Biochemist: The target is a plasmid stabilization system protein from Planctomycetota: MRYRVLLSDELLAGVERHLDYLEQQSGGPGVAARWWEKAVEQVLSLDQMPNRCPLAPENDFEELTIRMLIVDRCLFLFTVDEKESVVRVLKMRHGSQSPRPL

The starting antibody Fv, numbered sequentially along each chain, is: VH: EVQLLESGGGLVQPGGSLRLSCAASGFYFRLYAINWVRQAPGKGLEWVSSIDGLRGRTYYADSLKGRFTISRDNSKNTLYLQMNSLRAEDTAVYYCARVFDDGGLIWGQGTLVTVSS VL: QSVLTQPPSASGTPGQRVTISCTGTSSNIGDDNYVSWYQQLPGTAPKLLIYGNNKRPSGVPNRFSGSKSGTSASLAISGLRSEDFADYYCGTSSGSEGNVVFGGGTRLEIK

Co-folded model of the target and the binder:
Amino acid sequence: MRYRVLLSDELLAGVERHLDYLEQQSGGPGVAARWWEKAVEQVLSLDQMPNRCPLAPENDFEELTIRMLIVDRCLFLFTVDEKESVVRVLKMRHGSQSPRPL
Amino acid sequence: EVQLLESGGGLVQPGGSLRLSCAASGFYFRLYAINWVRQAPGKGLEWVSSIDGLRGRTYYADSLKGRFTISRDNSKNTLYLQMNSLRAEDTAVYYCARVFDDGGLIWGQGTLVTVSS
Amino acid sequence: QSVLTQPPSASGTPGQRVTISCTGTSSNIGDDNYVSWYQQLPGTAPKLLIYGNNKRPSGVPNRFSGSKSGTSASLAISGLRSEDFADYYCGTSSGSEGNVVFGGGTRLEIK
């Protein structure tokens, strides 16, 4: 079964901030580009078997089942809508950051 | 499946201009960096330009002297290369190539640009 | 501005193993750079063979393998077949400059 993967505007804004951070730390665009190349392939792979991913700590704050996909210490937080066959990737955070309500 | 289809090539005189297009399908176009790479007849591959996904930052080979402009229209899933002040040495097949993973590129079929009197 | 150096040609006979080298500098084949390899059959567009130094995309036979050591990379082709007659290019992106760099290409002849 395939799901349609939808990326929220908040997620994309968070990705852009992380890319800016990676460029600042490395002094150039290459590290950020390599990270995003890996991350985008993994995030879009949620179109198949998204329930393979573990539950996120954010479930303590939400009525929805929130799962996380981990890419190089960053957590992509998403939900699976089985009725519509949609994965909604809502937000990302660094794994060192505390979970917060979505 | 990923598809990249270049168009807009043709014969142009030195000093002329040409705009190439690359129509993309089968993937979330706005998320990916995309490149123009050219190959002169009988020669090797030469990177021309790239534009990254999301932020839309652009990069160019130094040898182009500011004559080419890369752009993208995410609403049309289309990449562009505006080529101005064309010279004979710009004669080549022009490919669009999407970044895949860990630096790998997936290629279109190319469009021929011939700069000749 | 760095150029990746490949031998201009290589050859082998069916069933043999051949390697194609790609030599660069720390700025293009360093710790932060991934090497990719492309096959270009006569009259066709390049095709991705190897990415991330040593990974194969789906559909590429395991007789193609890649490696990276120091500022050099290598493409190995085992069990050579007549259809392997092609030009082979290495490529890399700079970690600090945002550019893509290709080697000059290696024409592989099958004798």
């Amino acid at each position: 079964m395939r799901y349609r993967v939808l990326l929220s505007d908040e997620l994309l804004a968070g990705v852009e901030r992380h890319l800016d951070y990676l460029e600042q730390q490395s002094g150039g665009p290459g590290v950020a580009a390599r990270w995003w190349e890996k991350a985008v392939e993994q995030v879009l792979s949620l179109d198949q078997m998204p329930n393979r991913c573990p539950l996120a700590p954010e479930n303590d704050f939400e009525e929805l089942t929130i799962r996380m996909l981990i890419v190089d210490r960053c957590l992509f937080l998403f939900t699976v809508d089985e009725k519509e066959s949609v994965v909604r990737v809502l937000k990302m955070r660094h794994g060192s950051q505390s979970p917060r309500p979505l | 499946e990923v598809q990249l289809l270049e168009s807009g090539g043709g014969l142009v005189q030195p000093g002329g201009s040409l705009r190439l297009s690359c129509a993309a399908s089968g993937f979330y176009f706005r998320l990916y960096a995309i490149n123009w790479v050219r190959q002169a007849p009988g020669k090797g591959l030469e990177w021309v330009s790239s534009i990254d996904g999301l932020r839309g930052r652009t990069y160019y080979a130094d040898s182009l002297k500011g004559r080419f402009t890369i752009s993208r229209d995410n609403s049309k899933n289309t990449l562009y290369l505006q080529m101005n002040s064309l010279r004979a040495e710009d004669t080549a097949v022009y490919y669009c190539a999407r970044v895949f993973d860990d630096g790998g590129l997936i290629w279109g079929q190319g469009t021929l640009v011939t700069v000749s009197s | 501005q760095s150029v990746l150096t490949q031998p201009p040609s290589a050859s082998g006979t069916p069933g043999q193993r051949v390697t194609i080298s790609c030599t660069g500098t720390s700025s293009n084949i360093g710790d932060d750079n991934y090497v990719s390899w492309y096959q270009q059959l006569p009259g066709t567009a390049p095709k991705l063979l190897i990415y991330g130094n040593n990974k194969r995309p789906s559909g590429v036979p395991n007789r193609f393998s890649g490696s990276k050591s120091g500022t050099s990379a290598s493409l190995a082709i085992s069990g050579l077949r007549s259809e392997d007659f092609a030009d082979y290019y290495c490529g890399t992106s700079s970690g600090s400059e945002g550019n893509v760099v290709f080697g000059g290409g290696t024409r592989l002849e099958i004798k």

How does it sit?

Structural biologist: Every structure and outcome here is predicted, with no binding measurements involved. The heavy chain covers a mostly helical face. Its CDR-H1 meets a hydrophobic patch formed by target Leu7, Trp36, Val40 and Leu44, CDR-H2 reaches target Asp20 and Glu23, and CDR-H3 lies by target Glu37 and Glu41. The light chain touches target Gly30 and Arg34.

Biochemist: Heavy-chain Arg30, in CDR-H1, grazes target Leu12. Is binding gained or reduced with Arg30Val?

Structural biologist: Sharply reduced, in the prediction. The variant has no reliable placement on the target, which that faint contact doesn't explain.

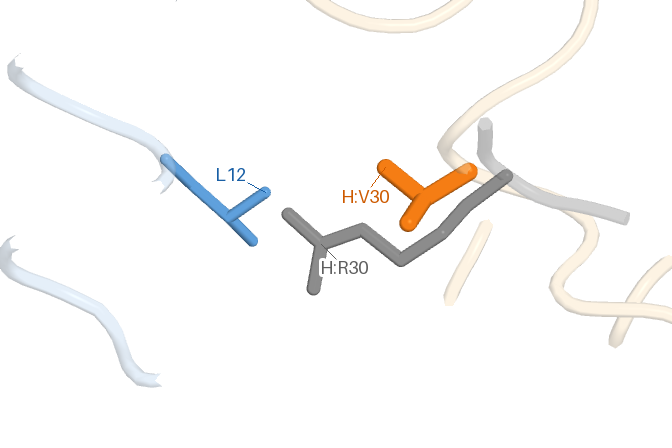
Heavy-chain Arg30Val near target Leu12, with the old side chain gray, the new one orange and target residues blue. The close-ups each come from a single predicted structure, whose polar contacts are dashed; the description keeps to bonds found in a majority of the models.

Biochemist: Heavy-chain Arg55, in CDR-H2, lies against target Glu16 and Leu19 and forms salt bridges with Asp20 and Glu23. Is Arg55Trp a downgrade?

Structural biologist: Yes, a large predicted downgrade, with no trustworthy pose. Tryptophan is bulky and neutral, so it presumably cannot replace a flexible cation between two carboxylates.

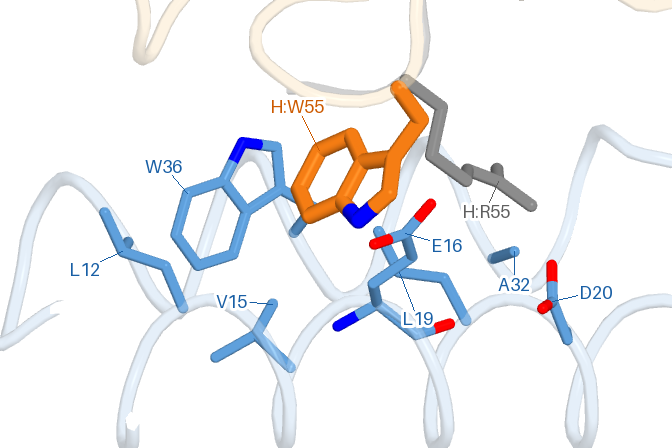
Heavy-chain Arg55Trp with target residues including Glu16, Leu19 and Asp20.

Biochemist: Light-chain Ser96, in CDR-L3, brushes target Gly28 and Pro29. Tell me whether Ser96Asp binds better or worse.

Structural biologist: Neither; predicted binding is about equal, so the starting design remains the current lead. Aspartate just skims Pro29, probably leaving its charge in solvent.

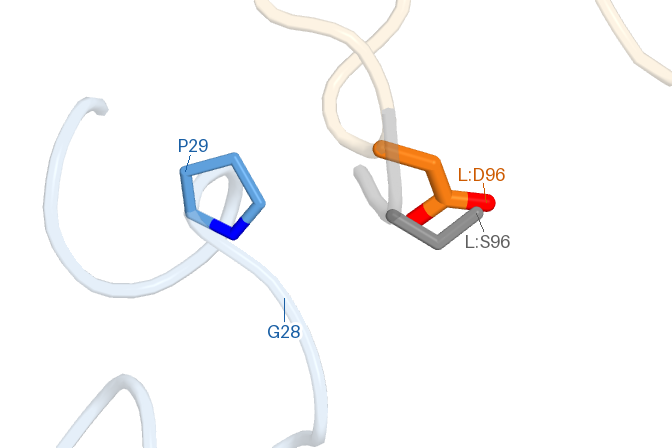
Light-chain Ser96Asp beside target Gly28 and Pro29.

Biochemist: Heavy-chain Gly103, in CDR-H3, hydrogen-bonds through its backbone to target Glu37. Could Gly103Ala weaken the interaction?

Structural biologist: Unlikely; it is predicted to strengthen it, and this becomes the current lead. Alanine keeps the bond and, being less flexible, may steady the loop in its bound shape.

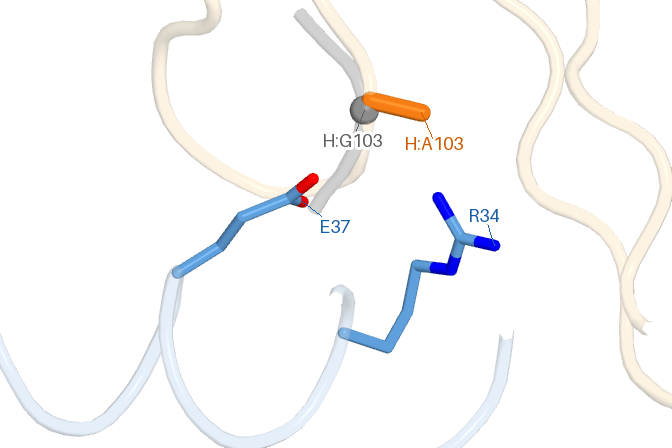
Heavy-chain Gly103Ala with target Arg34 and Glu37.

Biochemist: Heavy-chain Tyr28, in CDR-H1, hydrogen-bonds to the backbone of target Val5 and rests on Leu44. Heavy-chain Phe100, in CDR-H3, grazes target Glu37. Do Tyr28Thr and Phe100Lys together gain or lose binding?

Structural biologist: Neither; the prediction is essentially unchanged, and the pair is dropped. Thr28 has no lasting contact, while Lys100 skims target Glu37 and Glu41. Hydrogen bonds from heavy-chain Ala103 to target Glu37 and light-chain Ser93 to target Arg34 also go. Lysine near those acids might offset the losses, but the effects can't be separated.

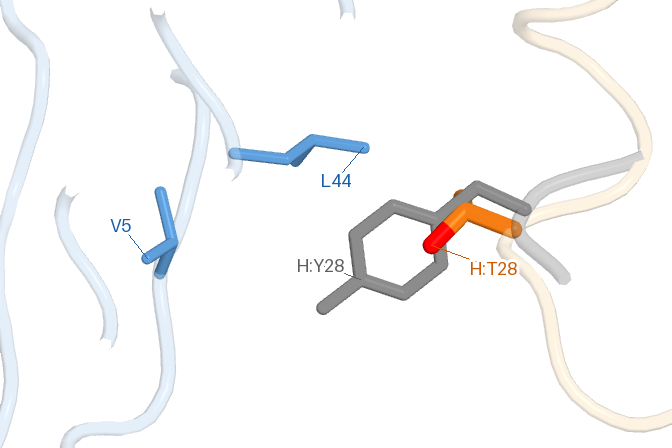
Heavy-chain Tyr28Thr with target Val5 and Leu44.

Biochemist: Heavy-chain Leu54, in CDR-H2, nestles against target Val15, Glu16 and Trp36. Should Leu54Tyr count as a downgrade?

Structural biologist: Yes, a severe one by prediction, leaving the pose uncertain. The longer, rigid, polar-tipped tyrosine probably doesn't fit the hollow that leucine fills.

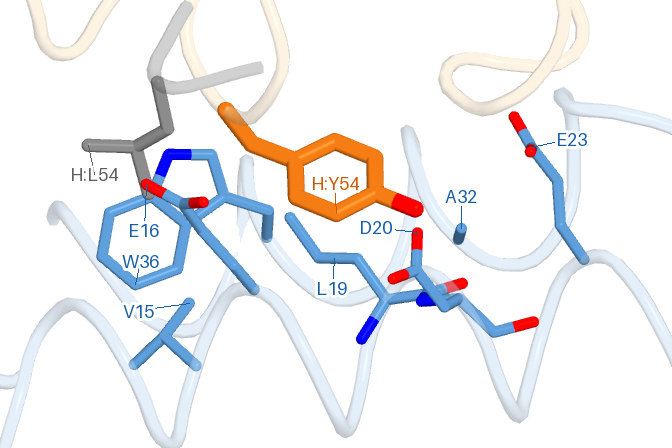
Heavy-chain Leu54Tyr laid onto the earlier design's pose, with target residues including Val15, Glu16 and Trp36.

Biochemist: Back to heavy-chain Phe100 and its faint contact with target Glu37. Does Phe100Ser bind better or worse than the current lead?

Structural biologist: Better, as modelled, and it is carried forward. Serine also only grazes Glu37, so the contacts don't explain the gain. Perhaps a polar residue suits these acidic surroundings more than an aromatic ring.

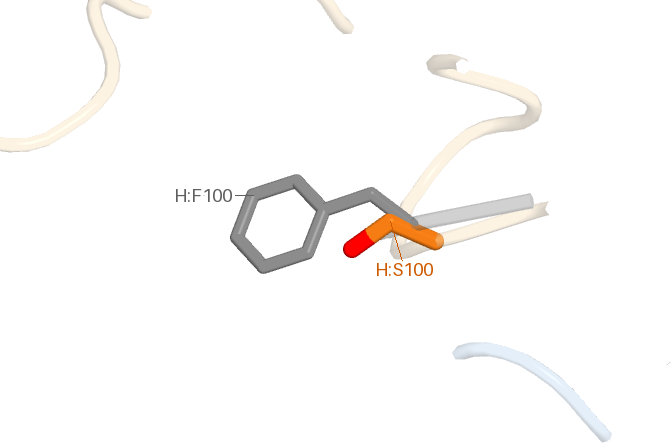
Heavy-chain Phe100Ser, with no target residue near enough to draw.

Biochemist: Heavy-chain Tyr28 still touches target Val5 and Leu44, and heavy-chain Arg57, in CDR-H2, forms a salt bridge with target Glu23. Could Tyr28Arg with Arg57Ser weaken binding?

Structural biologist: Yes, it likely weakens it greatly, and no dependable pose emerges. Losing either the aromatic contact or the charge pair could be responsible.

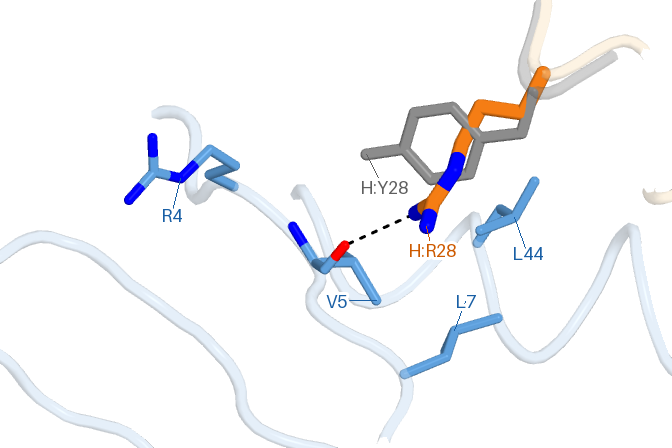
Heavy-chain Tyr28Arg with target Arg4, Val5, Leu7 and Leu44.

Biochemist: Heavy-chain Asp102, in CDR-H3, brushes target Glu37, while light-chain Val100, in CDR-L3, has no regular target contact. Is binding gained or reduced with Asp102Phe plus Val100Thr?

Structural biologist: Gained, in the prediction, and both join the current lead. Phe102 still only brushes Glu37, and Thr100 stays clear of the target. Removing a negative charge beside a glutamate may relieve repulsion, though neither mutation can be credited alone.

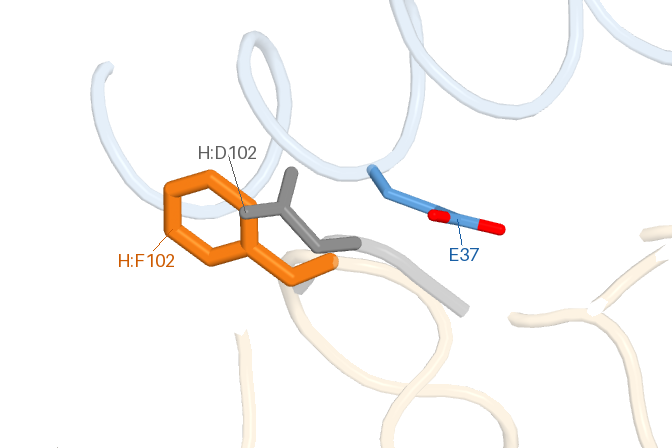
Heavy-chain Asp102Phe beside target Glu37.

Biochemist: Light-chain Gly95, in CDR-L3, shares a backbone-to-backbone hydrogen bond with target Gly30. Is Gly95Tyr a downgrade?

Structural biologist: Yes, a predicted downgrade. The bond survives, but light-chain Tyr34 loses its contact with target Arg34. Where the backbones come this close, a large ring may crowd its neighbors.

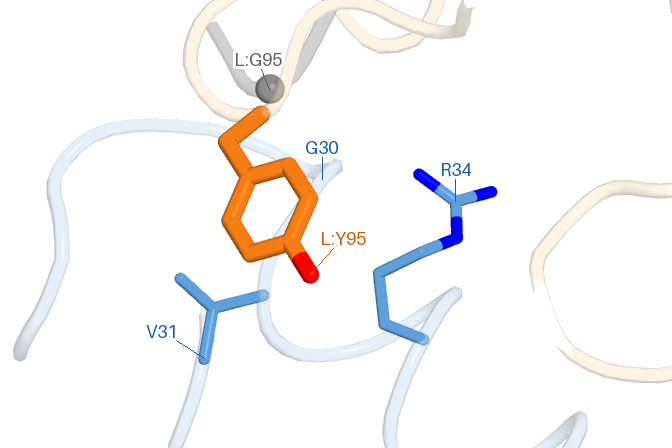
Light-chain Gly95Tyr with target Gly30, Val31 and Arg34.

Biochemist: Take that same mutation at the Gly30 contact and add light-chain Asp32Gly, at a CDR-L1 position with no stable target contact. Better or worse than the current lead?

Structural biologist: Worse, as computed. Gly32 stays off the target. Tyr95 keeps the backbone bond and leans on target Gly30 and Arg34, and heavy-chain Ala103 also reaches Arg34. The extra contacts apparently don't repay the cost of accommodating tyrosine.

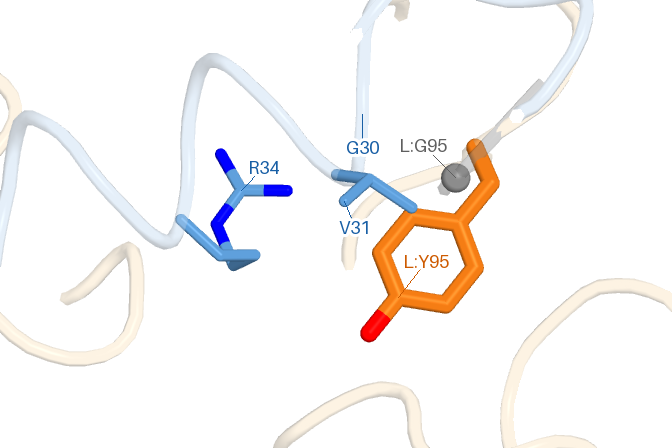
Light-chain Gly95Tyr, from the variant with Asp32Gly, near target Gly30, Val31 and Arg34.

Biochemist: Could heavy-chain Arg57Ser alone, at the salt bridge to target Glu23, weaken the interaction?

Structural biologist: Yes, the predicted weakening is drastic, with no reliable pose. Serine is short and uncharged, so the salt bridge looks important. This mutation could by itself account for the earlier result with Tyr28Arg.

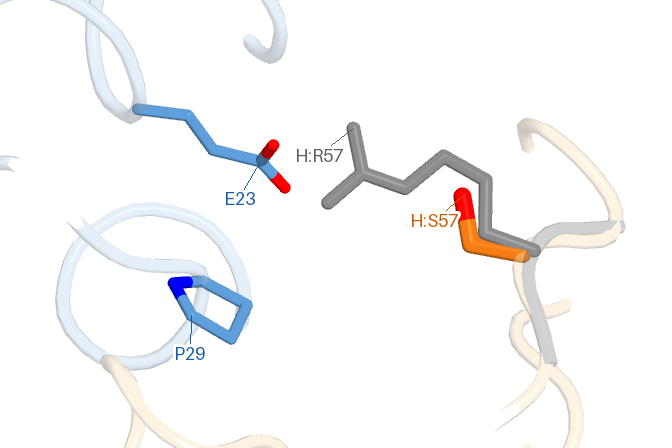
Heavy-chain Arg57Ser laid onto the earlier design's pose, with target Glu23 and Pro29.

Biochemist: Light-chain Asp31, in CDR-L1, has no consistent target contact. Is binding gained or reduced when Asp31Ala accompanies Gly95Tyr at the Gly30 bond?

Structural biologist: Greatly reduced, in the model. Ala31 makes no contact, while Tyr95 leaves Gly30 to lie against target Ala33, Arg34 and Glu37, hydrogen-bonding to the last. Heavy-chain Phe102 gains a backbone bond to Glu37 too. But heavy-chain Tyr32 loses its bond to target Glu41, heavy-chain Tyr59 and Val99 lose their packing, and heavy-chain Asp101 sits unfavorably near Glu41's like charge. The binder seems to have shifted into a poorer fit.

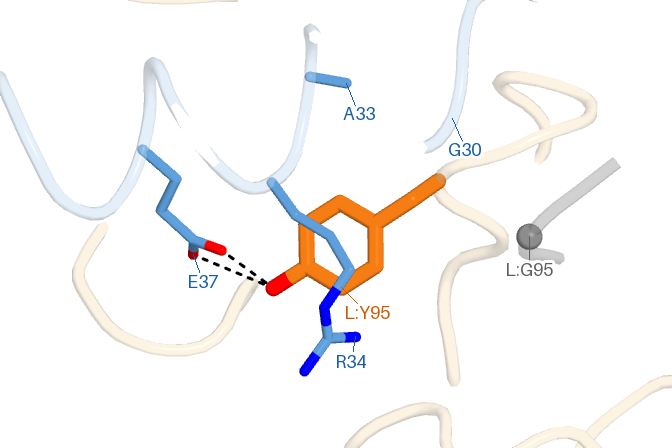
Light-chain Gly95Tyr with the old binder laid onto the new pose, showing target Gly30, Ala33, Arg34 and Glu37.

Biochemist: Heavy-chain Asp52, in CDR-H2, has no lasting target contact, unlike heavy-chain Tyr28 at target Val5 and Leu44. Is Tyr28Asn with Asp52Pro a downgrade?

Structural biologist: Yes, predicted binding falls. Neither new residue engages the target. Heavy-chain Arg55 and Arg57 both lose target Glu23, and Arg55 also leaves Leu19. Proline may distort their loop, though losing the tyrosine could contribute.

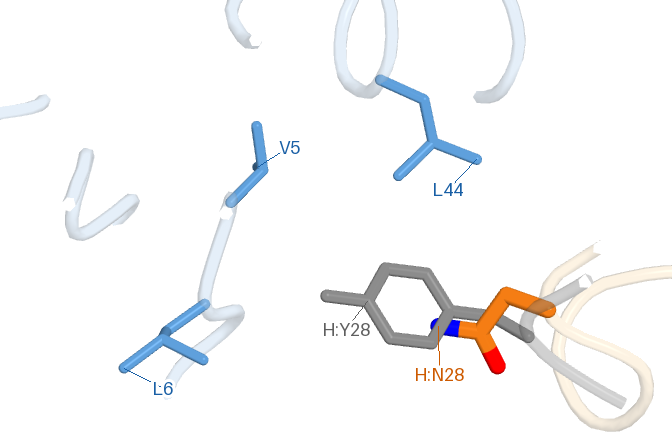
Heavy-chain Tyr28Asn with target Val5, Leu6 and Leu44.

Biochemist: Light-chain Tyr34, in CDR-L1, rests against target Arg34. Tell me whether Tyr34Asp, with Gly95Tyr at the Gly30 bond, binds better or worse.

Structural biologist: Worse, by prediction. Asp34 forms no steady salt bridge with the arginine, perhaps because it is too short. Tyr95 keeps its backbone bond and covers target Gly30, Val31 and Arg34, yet the pair still trails the current lead.

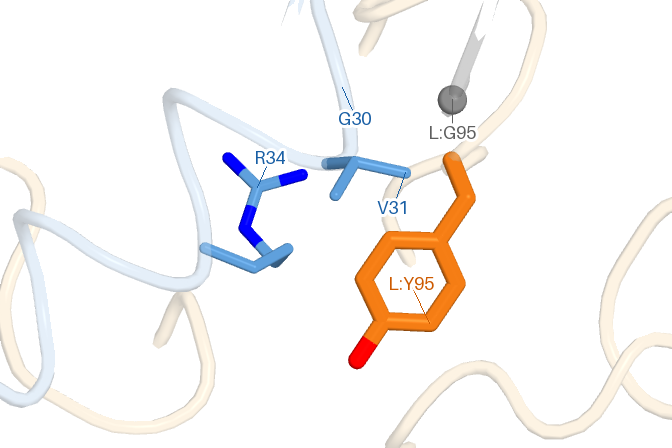
Light-chain Gly95Tyr, from the variant with Tyr34Asp, near target Gly30, Val31 and Arg34.

Biochemist: Heavy-chain Gly104, in CDR-H3, has no regular contact with the target. Could Gly104Leu weaken binding?

Structural biologist: Yes, it is expected to weaken it greatly. Leucine makes no contact either. Heavy-chain Phe102 settles against target Arg34 and Glu37, but heavy-chain Ala103 loses its bond to Glu37, and heavy-chain Tyr32 and Asp101 lose their packing against target Val40 and Glu41, respectively. The loop probably needs glycine's small size or flexibility here.

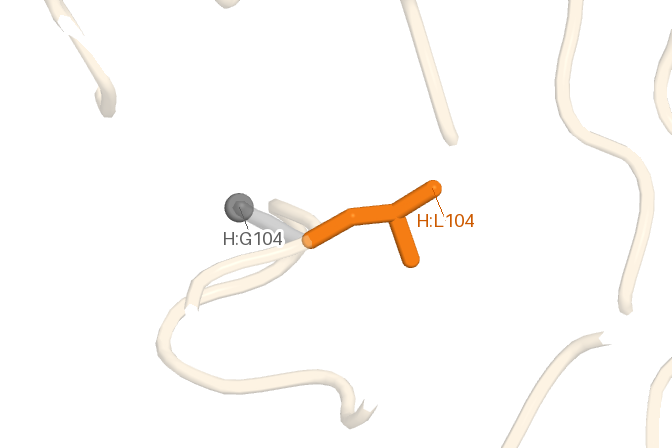
Heavy-chain Gly104Leu with the old binder laid onto the new pose and no target residue near enough to draw.

Biochemist: Which design comes out best overall?

Structural biologist: The one carrying heavy-chain Phe100Ser, Asp102Phe and Gly103Ala with light-chain Val100Thr. It is predicted to bind far better than the start, with a confidently modelled interface: VH: EVQLLESGGGLVQPGGSLRLSCAASGFYFRLYAINWVRQAPGKGLEWVSSIDGLRGRTYYADSLKGRFTISRDNSKNTLYLQMNSLRAEDTAVYYCARVSDFAGLIWGQGTLVTVSS VL: QSVLTQPPSASGTPGQRVTISCTGTSSNIGDDNYVSWYQQLPGTAPKLLIYGNNKRPSGVPNRFSGSKSGTSASLAISGLRSEDFADYYCGTSSGSEGNTVFGGGTRLEIK

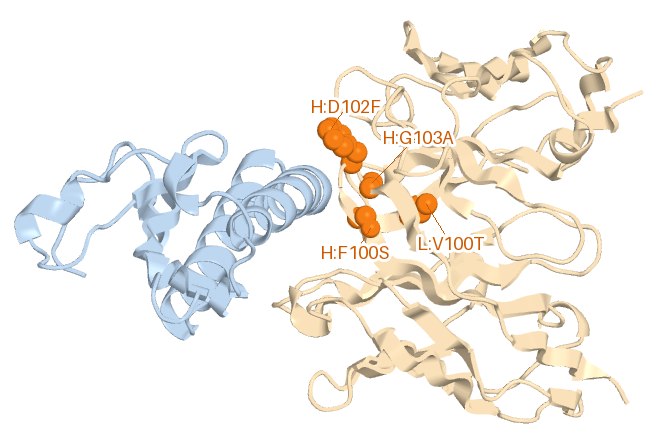
The final complex, with the target pale blue, the binder pale orange and side chains differing from the start as orange spheres.

Biochemist: What does this target want from a binder?

Structural biologist: The predictions favor long, positive side chains at heavy-chain 55 and 57 for target Asp20 and Glu23, and a leucine-sized hydrophobe at heavy-chain 54 against target Val15 and Trp36. Heavy-chain Tyr28, Leu31 and Tyr32 cover the hydrophobic patch around target Leu44, although Tyr28 is never changed alone and the other two are never varied. Heavy-chain Arg30 is worth keeping despite its slight contact.

Near target Glu37, the predictions prefer serine at heavy-chain 100, alanine at 103, glycine at 104 and possibly an uncharged residue at 102. In the light chain, they favor Gly95 against target Gly30, with Tyr34 beside target Arg34. Avoid stripping the arginines' charge or adding bulk at heavy-chain 54, heavy-chain 104 or light-chain 95, where even new contacts come with weaker predicted binding.